# Antibody mutations at a ferredoxin-type domain interface

The target is a 2Fe-2S ferredoxin-type domain-containing protein from Paenibacillaceae.

Target sequence: MTIELKGRRVTKEVEPETGMTILELALKHDVDWGFSCSRGTCARCRCLVEEGAEFLSEPNDREWDRLDEEELEEGFRLGCQTAVIGMGPVKVRNKPYF

Starting antibody Fv, with each chain numbered sequentially: VH: EVQLVQSGAEVKKPGESLKISCKGSGYTFTEFAIGWVRQMPGKGLEWMGDIDPQNSVTYYSEKFKVQVTISADKSISTAYLQWSSLKASDTAMYYCARLGDEGGDAYGYWGQGTLVTVSS VL: DIVMTQTPLSLSVTPGQPASISCRSSQSLVRPKGYLMLHWYLQKPGQSPQLLIYEGTNRYEGVPDRFSGSGSGTDFTLKISRVEAEDVGVYYCMQTYQLPFTFGQGTKVEIK

Folding the sequences together gives this model.
Amino acid sequence: MTIELKGRRVTKEVEPETGMTILELALKHDVDWGFSCSRGTCARCRCLVEEGAEFLSEPNDREWDRLDEEELEEGFRLGCQTAVIGMGPVKVRNKPYF
Amino acid sequence: EVQLVQSGAEVKKPGESLKISCKGSGYTFTEFAIGWVRQMPGKGLEWMGDIDPQNSVTYYSEKFKVQVTISADKSISTAYLQWSSLKASDTAMYYCARLGDEGGDAYGYWGQGTLVTVSS
Amino acid sequence: DIVMTQTPLSLSVTPGQPASISCRSSQSLVRPKGYLMLHWYLQKPGQSPQLLIYEGTNRYEGVPDRFSGSGSGTDFTLKISRVEAEDVGVYYCMQTYQLPFTFGQGTKVEIK
């Protein structure tokens, strides 16, 4: 089972690591994921979960503070706040507002 | 405390190369983007771009994208702004800046500035 | 590019009197949940810029409460309730809604 991490120009398939955030996993594997902080306030780590949301943590308070309900329903998350919680296939792409 | 210390003033001739630096201290360097802001003599502020020091992801204003290179060496907590061939119109004060501890992409900490003078 | 237009470009104020600076953007700066991607900076003479207000209305740490920010969509205001001598300098608004980030032209505040 693999997680597909699609960054700005680099896409990699990596093994799931429970407890790591999507941002941490991207940085570990040299995927060019945007961020300017890890606090969930700058939203450069915003991403779209295209597959496998059930293997990722539920949206937390910081994500609810910065993403609207429509975004969350469409599968948008903050990559610095979204942790891998299960072993299974995931597809996620970095999609900052800019 | 958080500090950004920039390299000293430069006096250069057109066509010369230059690399100026911005050293961050008092925080974990790789956790915050560093931006570069130009101020031409007597003029306002212009955002040039920024860099995420952990992975070197860089955003450029299109105006500056081919004129400068933004880079970082996280092993020494330092960001750089570099020209391969200076022009007289590059004469300006250059600031580096780091995000504030509080929200958004607002710059809460600023370096002291590096004055670059390019004249024949 | 988002154009940021400040008015006035220059302001001369009697000490102790209020001052108001306007910043207008060429498009909305509103993010989900109503966050305003508009920030205010002061550059005192001979100094680096310093952050005053972030996300439209929030005072940055250490900023006196005589400074306040307000605004909506495209119209933003910085107010100084009682101008002091240390408030002299150039005030800039900056948007971070989209790349490239852009500043207003600046408003020079002087004491008369």
């Amino acid at each position: 089972m693999t997680i597909e991490l699609k960054g700005r120009r680099v896409t990699k398939e990596v093994e799931p690591e429970t407890g790591m955030t999507i941002l941490e996993l991207a940085l570990k594997h040299d995927v060019d994921w945007g961020f300017s902080c890890s606090r969930g306030t700058c939203a450069r780590c915003r991403c779209l979960v295209e597959e496998g949301a059930e293997f990722l943590s539920e949206p937390n308070d910081r994500e609810w503070d910065r993403l609207d309900e429509e975004e969350l329903e469409e599968g948008f998350r903050l990559g610095c706040q979204t942790a891998v919680i299960g072993m299974g296939p995931v597809k996620v792409r970095n999609k900052p507002y800019f | 405390e958080v500090q950004l210390v920039q390299s000293g003033a430069e006096v250069k001739k057109p066509g010369e190369s230059l690399k100026i630096s911005c050293k961050g201290s008092g925080y974990t360097f790789t956790e915050f983007a560093i931006g570069w802001v130009r101020q031409m003599p007597g003029k306002g502020l212009e955002w040039m771009g920024d860099i995420d020091p952990q992975n070197s992801v860089t955003y450029y204003s299109e105006k500056f994208k081919v004129q400068v290179t933004i880079s970082a060496d996280k092993s020494i907590s330092t960001a750089y702004l570099q020209w391969s061939s200076l022009k007289a119109s590059d004469t300006a004060m250059y600031y580096c800046a780091r995000l504030g501890d509080e929200g958004g992409d607002a710059y809460g900490y600023w370096g002291q500035g590096t004055l670059v003078t390019v004249s024949s | 590019d988002i154009v940021m237009t400040q008015t006035p470009l220059s302001l001369s104020v009697t000490p102790g009197q209020p001052a108001s600076i306007s910043c207008r953007s060429s498009q909305s700066l509103v993010r989900p949940k109503g966050y305003l991607m508009l920030h205010w900076y002061l550059q005192k003479p001979g100094q680096s810029p310093q952050l005053l207000i972030y996300e439209g209305t929030n005072r940055y740490e250490g900023v006196p409460d005589r400074f306040s920010g307000s605004g909506s969509g495209t119209d933003f205001t910085l107010k100084i309730s009682r101008v002091e001598a240390e408030d002299v300098g150039v005030y800039y608004c900056m948007q971070t809604y989209q790349l490239p980030f852009t500043f207003g032209q600046g408003t020079k505040v002087e004491i008369k």

All structures and binding changes described here are computed predictions, and none is a laboratory measurement.

## Around target R44

Heavy D50 forms a salt bridge with target R44. What does heavy D50R do to the starting design?

Prediction: The mutation is predicted to be deleterious and is dropped. The arginine hydrogen-bonds to target S36 and the F35 backbone, but lies against target R44. Replacing attraction with repulsion probably outweighs the new bonds.

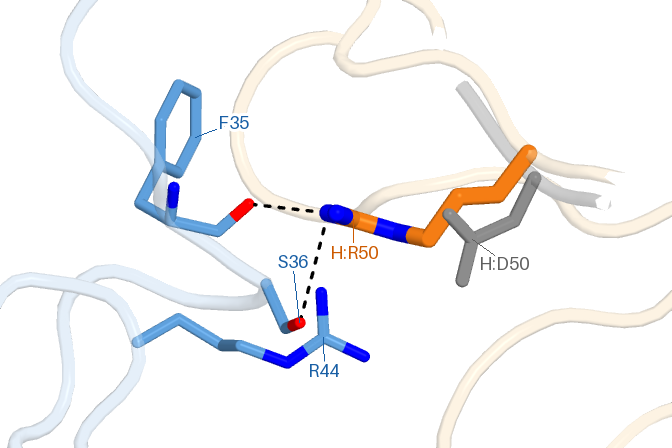
Heavy D50R near target F35, S36 and R44, with the old side chain gray, the new one orange and target residues blue. These views use one predicted model apiece and draw its polar contacts as dashes; only those that persist from model to model count as bonds in the text.

Heavy D105 also pairs with target R44, and hydrogen-bonds to target S36. How does heavy D105L fare?

Prediction: This design is inferior by the score, so aspartate stays. Leucine packs against target C42, R44 and F98, which apparently cannot compensate for the lost salt bridge and hydrogen bond.

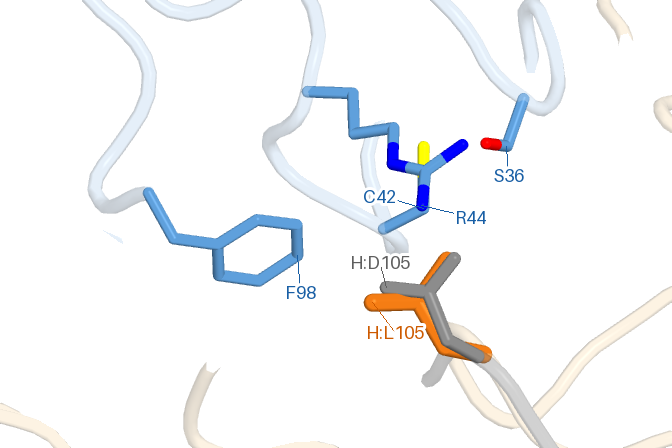
Heavy D105L with target S36, C42, R44 and F98.

## The light and heavy CDR1 loops

Light P32 rests against target D68, E71 and Y97. What follows from light P32E?

Prediction: The effect is predicted to be deleterious, and proline remains. The glutamate cannot be placed reliably, so any explanation is tentative: nearby target acids may repel it, or the loop may need proline's rigidity.

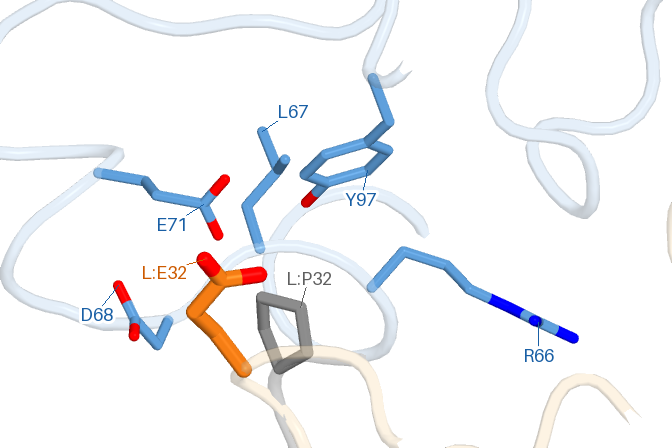
Light P32E with target D68, E71 and Y97.

Heavy E31 only grazes target F35 through S38. How does heavy E31H compare?

Prediction: It is inferior by the score and is set aside. The histidine's modelled placement is uncertain, and the contacts do not explain the result.

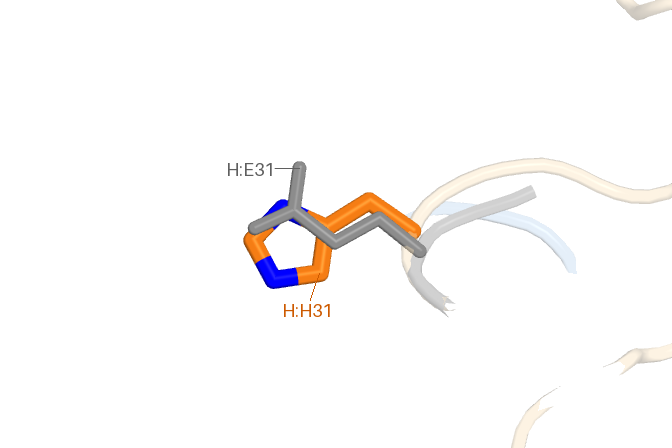
Heavy E31H, with no target residue near enough to draw.

## Heavy CDR2 and light CDR1

Heavy D52 touches target F35 and hydrogen-bonds to its backbone. What is the effect of heavy D52N?

Prediction: The mutation is predicted to be beneficial and is carried forward. Asparagine keeps the same interactions without the charge, while light K33 loses contact with target D68 and light Y35 loses its bond to the target D65 backbone. These changes offer no clear reason for the gain.

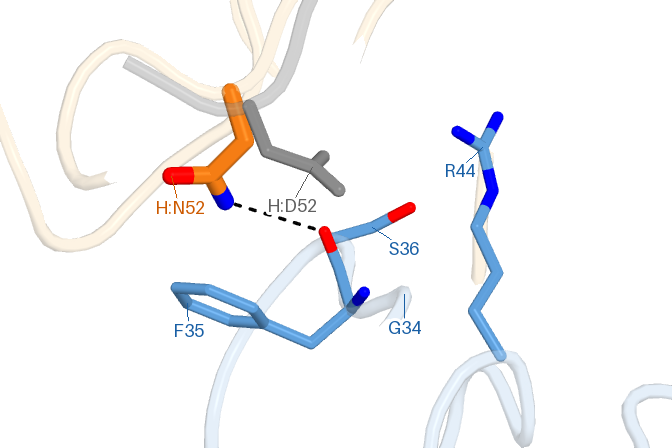
Heavy D52N with target G34, F35, S36 and R44.

Heavy V57 contacts target R8 and D32, and light Y35 lies against target R66. What happens when heavy V57L and light Y35W come together?

Prediction: The pair is superior by the score, and both join the best design so far. Leucine touches target R8, while tryptophan keeps the target R66 contact and hydrogen-bonds to the target D65 backbone. Contacts also shift at light P32 and K33. The larger side chains may fit better, but neither mutation can be credited alone.

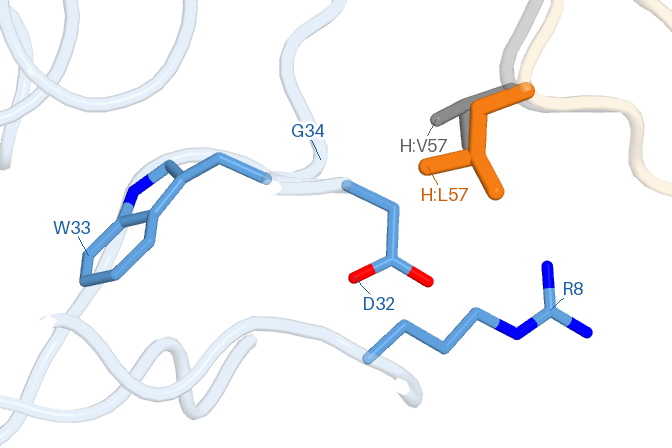
Heavy V57L with target R8, D32, W33 and G34.

## Around target R39

Heavy G104 makes only glancing contact with target R39 and T41. How does the design respond to heavy G104R?

Prediction: The change is predicted to be deleterious, so glycine stays. Arginine forms a salt bridge with target D65, and the neighboring loop backbone gains hydrogen bonds to target T41 and C42. However, the new charge presses against target R66. That repulsion, or the loss of glycine's flexibility, may be the cost.

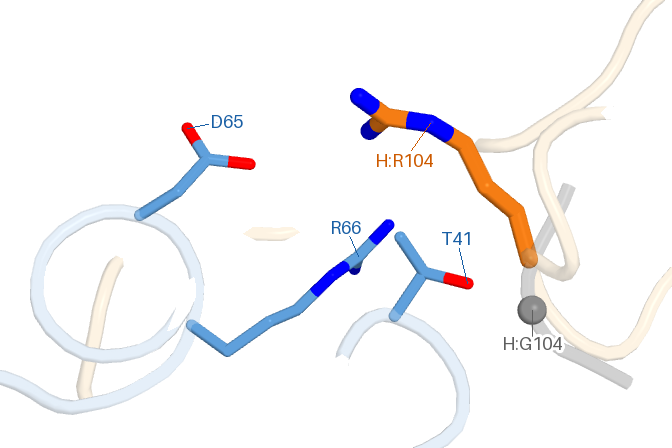
Heavy G104R with target T41, D65 and R66.

Heavy F32 packs against target C37 and R39. What does heavy F32V do?

Prediction: It is predicted to be neutral and is not adopted. Valine merely brushes target S36, suggesting that the ring's contacts contribute little.

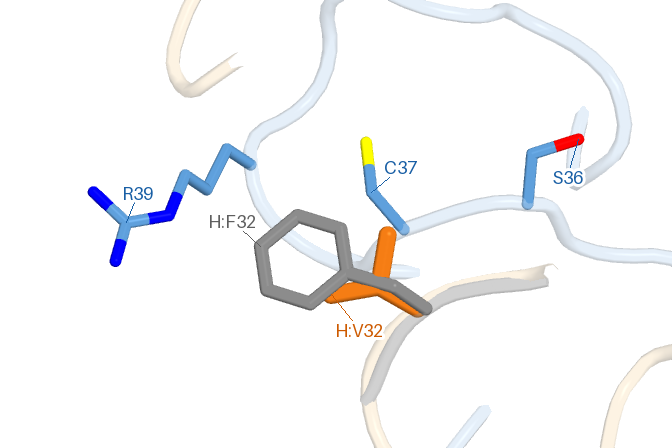
Heavy F32V with target S36, C37 and R39.

The backbone of heavy D101 hydrogen-bonds to target R39. Where does heavy D101E rank?

Prediction: It is about level with the best design so far, which keeps aspartate. Glutamate makes a salt bridge with target R39 in place of the backbone bond, and heavy L57 loses contact with target R8. The gains and losses may cancel.

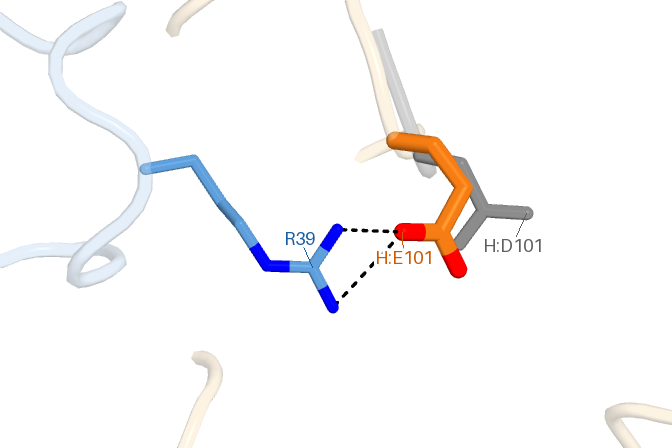
Heavy D101E with target R39.

## Beside target F35

Heavy N52 contacts target F35 and hydrogen-bonds to its backbone. What comes of heavy N52T?

Prediction: Threonine is superior by the score and is retained. It preserves these interactions, while heavy D101 gains a salt bridge with target R39. A similar bridge brings no benefit in the previous design, so the reason remains unclear.

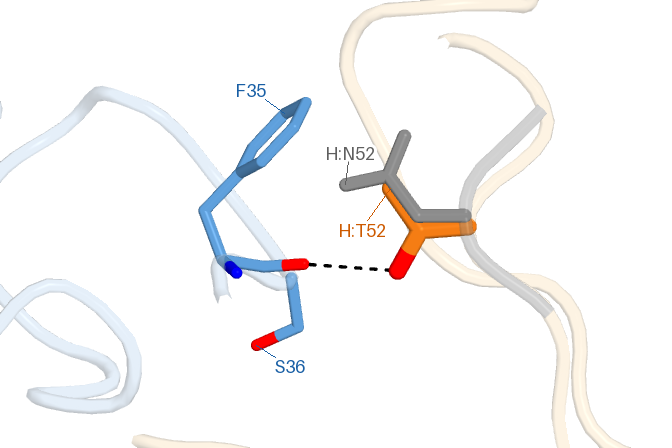
Heavy N52T with target F35 and S36.

## Target R44 and the D65–R66 patch

Heavy D105 bonds with target S36 and R44, while light W35 touches target R66 and hydrogen-bonds to the target D65 backbone. How do heavy D105E and light W35Y fare together?

Prediction: The combination is predicted to be neutral, and neither is kept. Glutamate preserves the hydrogen bond and salt bridge and adds packing against target C42 and R44. Tyrosine still meets target R66 but lacks the backbone bond. Both swaps may be tolerated, or their effects may offset each other.

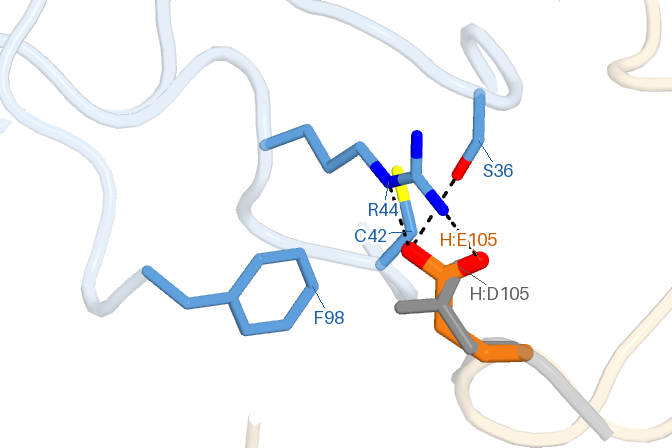
Heavy D105E with target S36, C42, R44 and F98.

Light W35 thus still meets target R66 and the D65 backbone. What about light W35F alone?

Prediction: The score is essentially unchanged, and tryptophan stays. Phenylalanine lies against target D65 and R66 with no hydrogen bond, which suggests that aromatic packing is enough here.

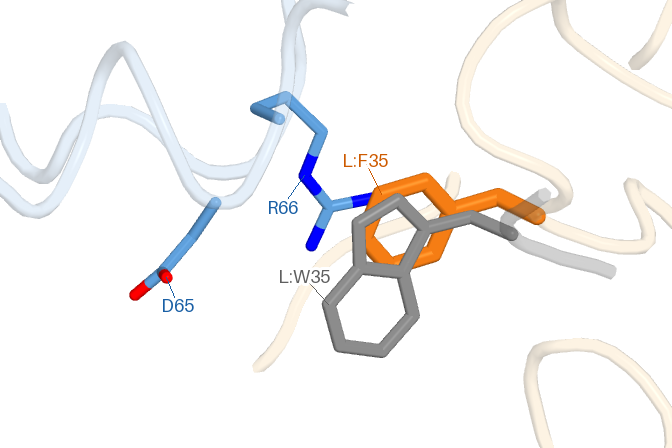
Light W35F with target D65 and R66.

## Heavy CDR2 and its neighbors

Heavy N55 hydrogen-bonds to the target W33 backbone, and heavy L99 rests on target S36. What results from heavy N55H with heavy L99A?

Prediction: This design is inferior by the score, and both mutations are dropped. Histidine bonds to the target V31 backbone instead and touches target L27, D30 and D32, while alanine hardly reaches target S36. Heavy Q54 loses contact with target F35, and heavy R98 approaches the like-charged target R39. Lost packing or repulsion could be responsible, but the mutations' effects cannot be separated.

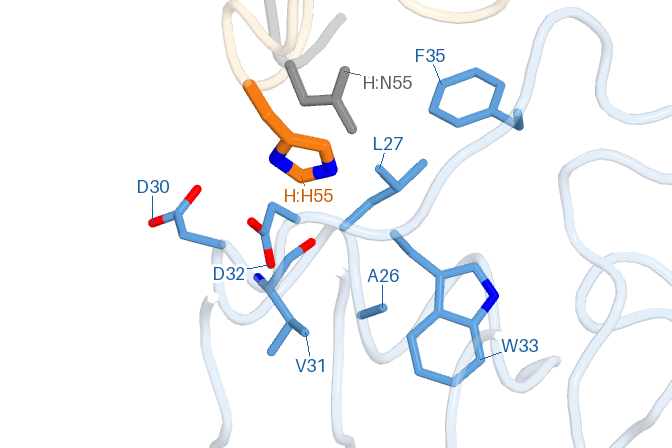
Heavy N55H with target L27, D30, V31, D32 and W33.

Heavy Y59 now only skims target R8 and R44. How does heavy Y59Q compare?

Prediction: The mutation is predicted to be neutral, so tyrosine remains. Glutamine hydrogen-bonds to target R8, perhaps gaining little over the bonds that both could make with water.

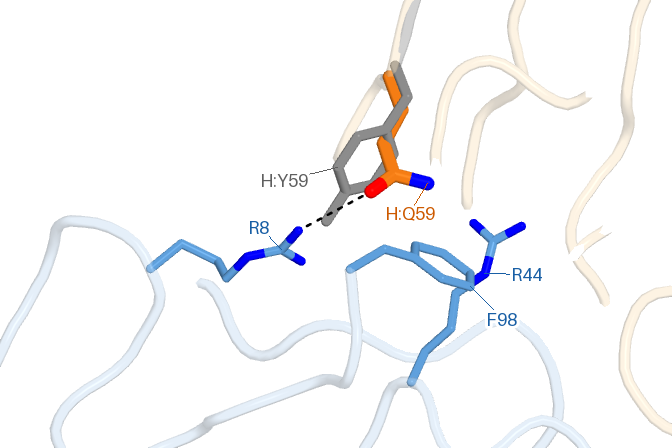
Heavy Y59Q with target R8, R44 and F98.

Heavy T52 sits against target F35, hydrogen-bonded to its backbone. What does heavy T52E do?

Prediction: It is predicted to be beneficial and enters the best design so far. Glutamate keeps the backbone bond, packs against target G34 and forms a salt bridge with target R44. Nearby, heavy E31 gains a backbone bond to target C37, while heavy F32 and A33 lose packing. Glutamate's length probably lets it reach a charge partner that the original aspartate does not.

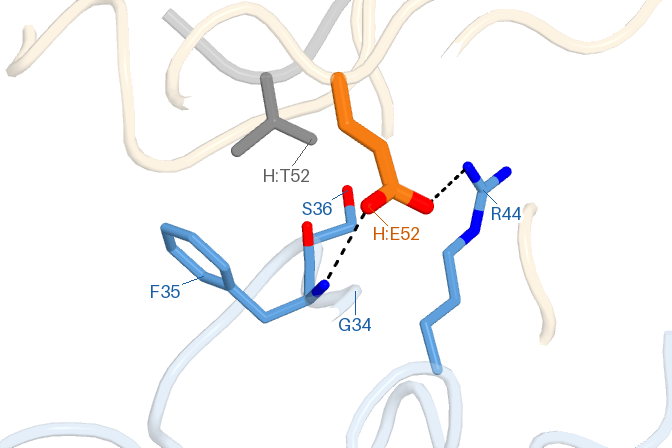
Heavy T52E with target G34, F35, S36 and R44.

Heavy E52 engages target G34, F35 and R44. What is the effect of heavy E52W?

Prediction: The design is far inferior by the score, and glutamate stays. Tryptophan packs along target G34, F35 and S36, but loses the salt bridge and the backbone bond. Heavy E31 and A33 also lose their hydrogen bonds to the target. The bulky ring probably disrupts a closely fitted polar network.

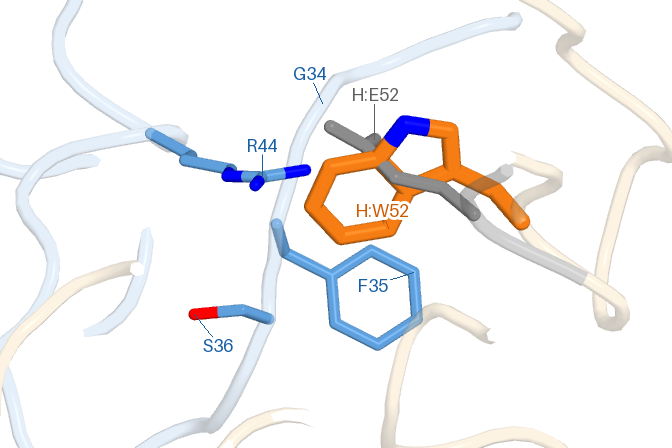
Heavy E52W with target G34, F35, S36 and R44.

## The interface as a whole

The best design overall carries heavy D52E, heavy V57L and light Y35W. It is far superior to the start by the score, and its interface is predicted with confidence.

Final sequence: VH: EVQLVQSGAEVKKPGESLKISCKGSGYTFTEFAIGWVRQMPGKGLEWMGDIEPQNSLTYYSEKFKVQVTISADKSISTAYLQWSSLKASDTAMYYCARLGDEGGDAYGYWGQGTLVTVSS VL: DIVMTQTPLSLSVTPGQPASISCRSSQSLVRPKGWLMLHWYLQKPGQSPQLLIYEGTNRYEGVPDRFSGSGSGTDFTLKISRVEAEDVGVYYCMQTYQLPFTFGQGTKVEIK

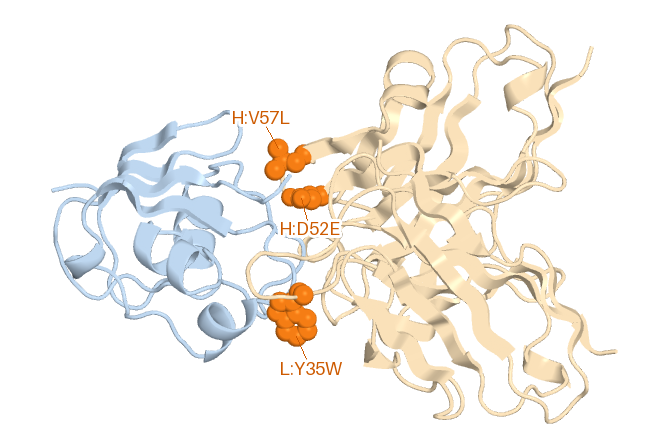
The final complex, with the target pale blue, the binder pale orange and side chains that differ from the start as orange spheres.

The predictions favor acidic side chains around target R44, supplied by heavy D50, E52 and D105. At heavy 52, glutamate is the best residue tried, reaching both that arginine and the target F35 backbone. Heavy N55 and the backbones of heavy E31 and A33 extend the hydrogen bonding along target W33 through C37.

On the light chain, they favor proline over glutamate at 32 and accept either tryptophan or phenylalanine at 35, against target R66. Light R31, K33 and E55 engage target Y97, W64 and R66 respectively, while hydrophobic light L99 and F101 cover target F98.

The predictions argue against positive charge beside target R44 or R66, and against trading the polar bonds of heavy 52 or 105 for hydrophobic bulk. They favor matching charges and preserving existing hydrogen bonds over simply adding contacts.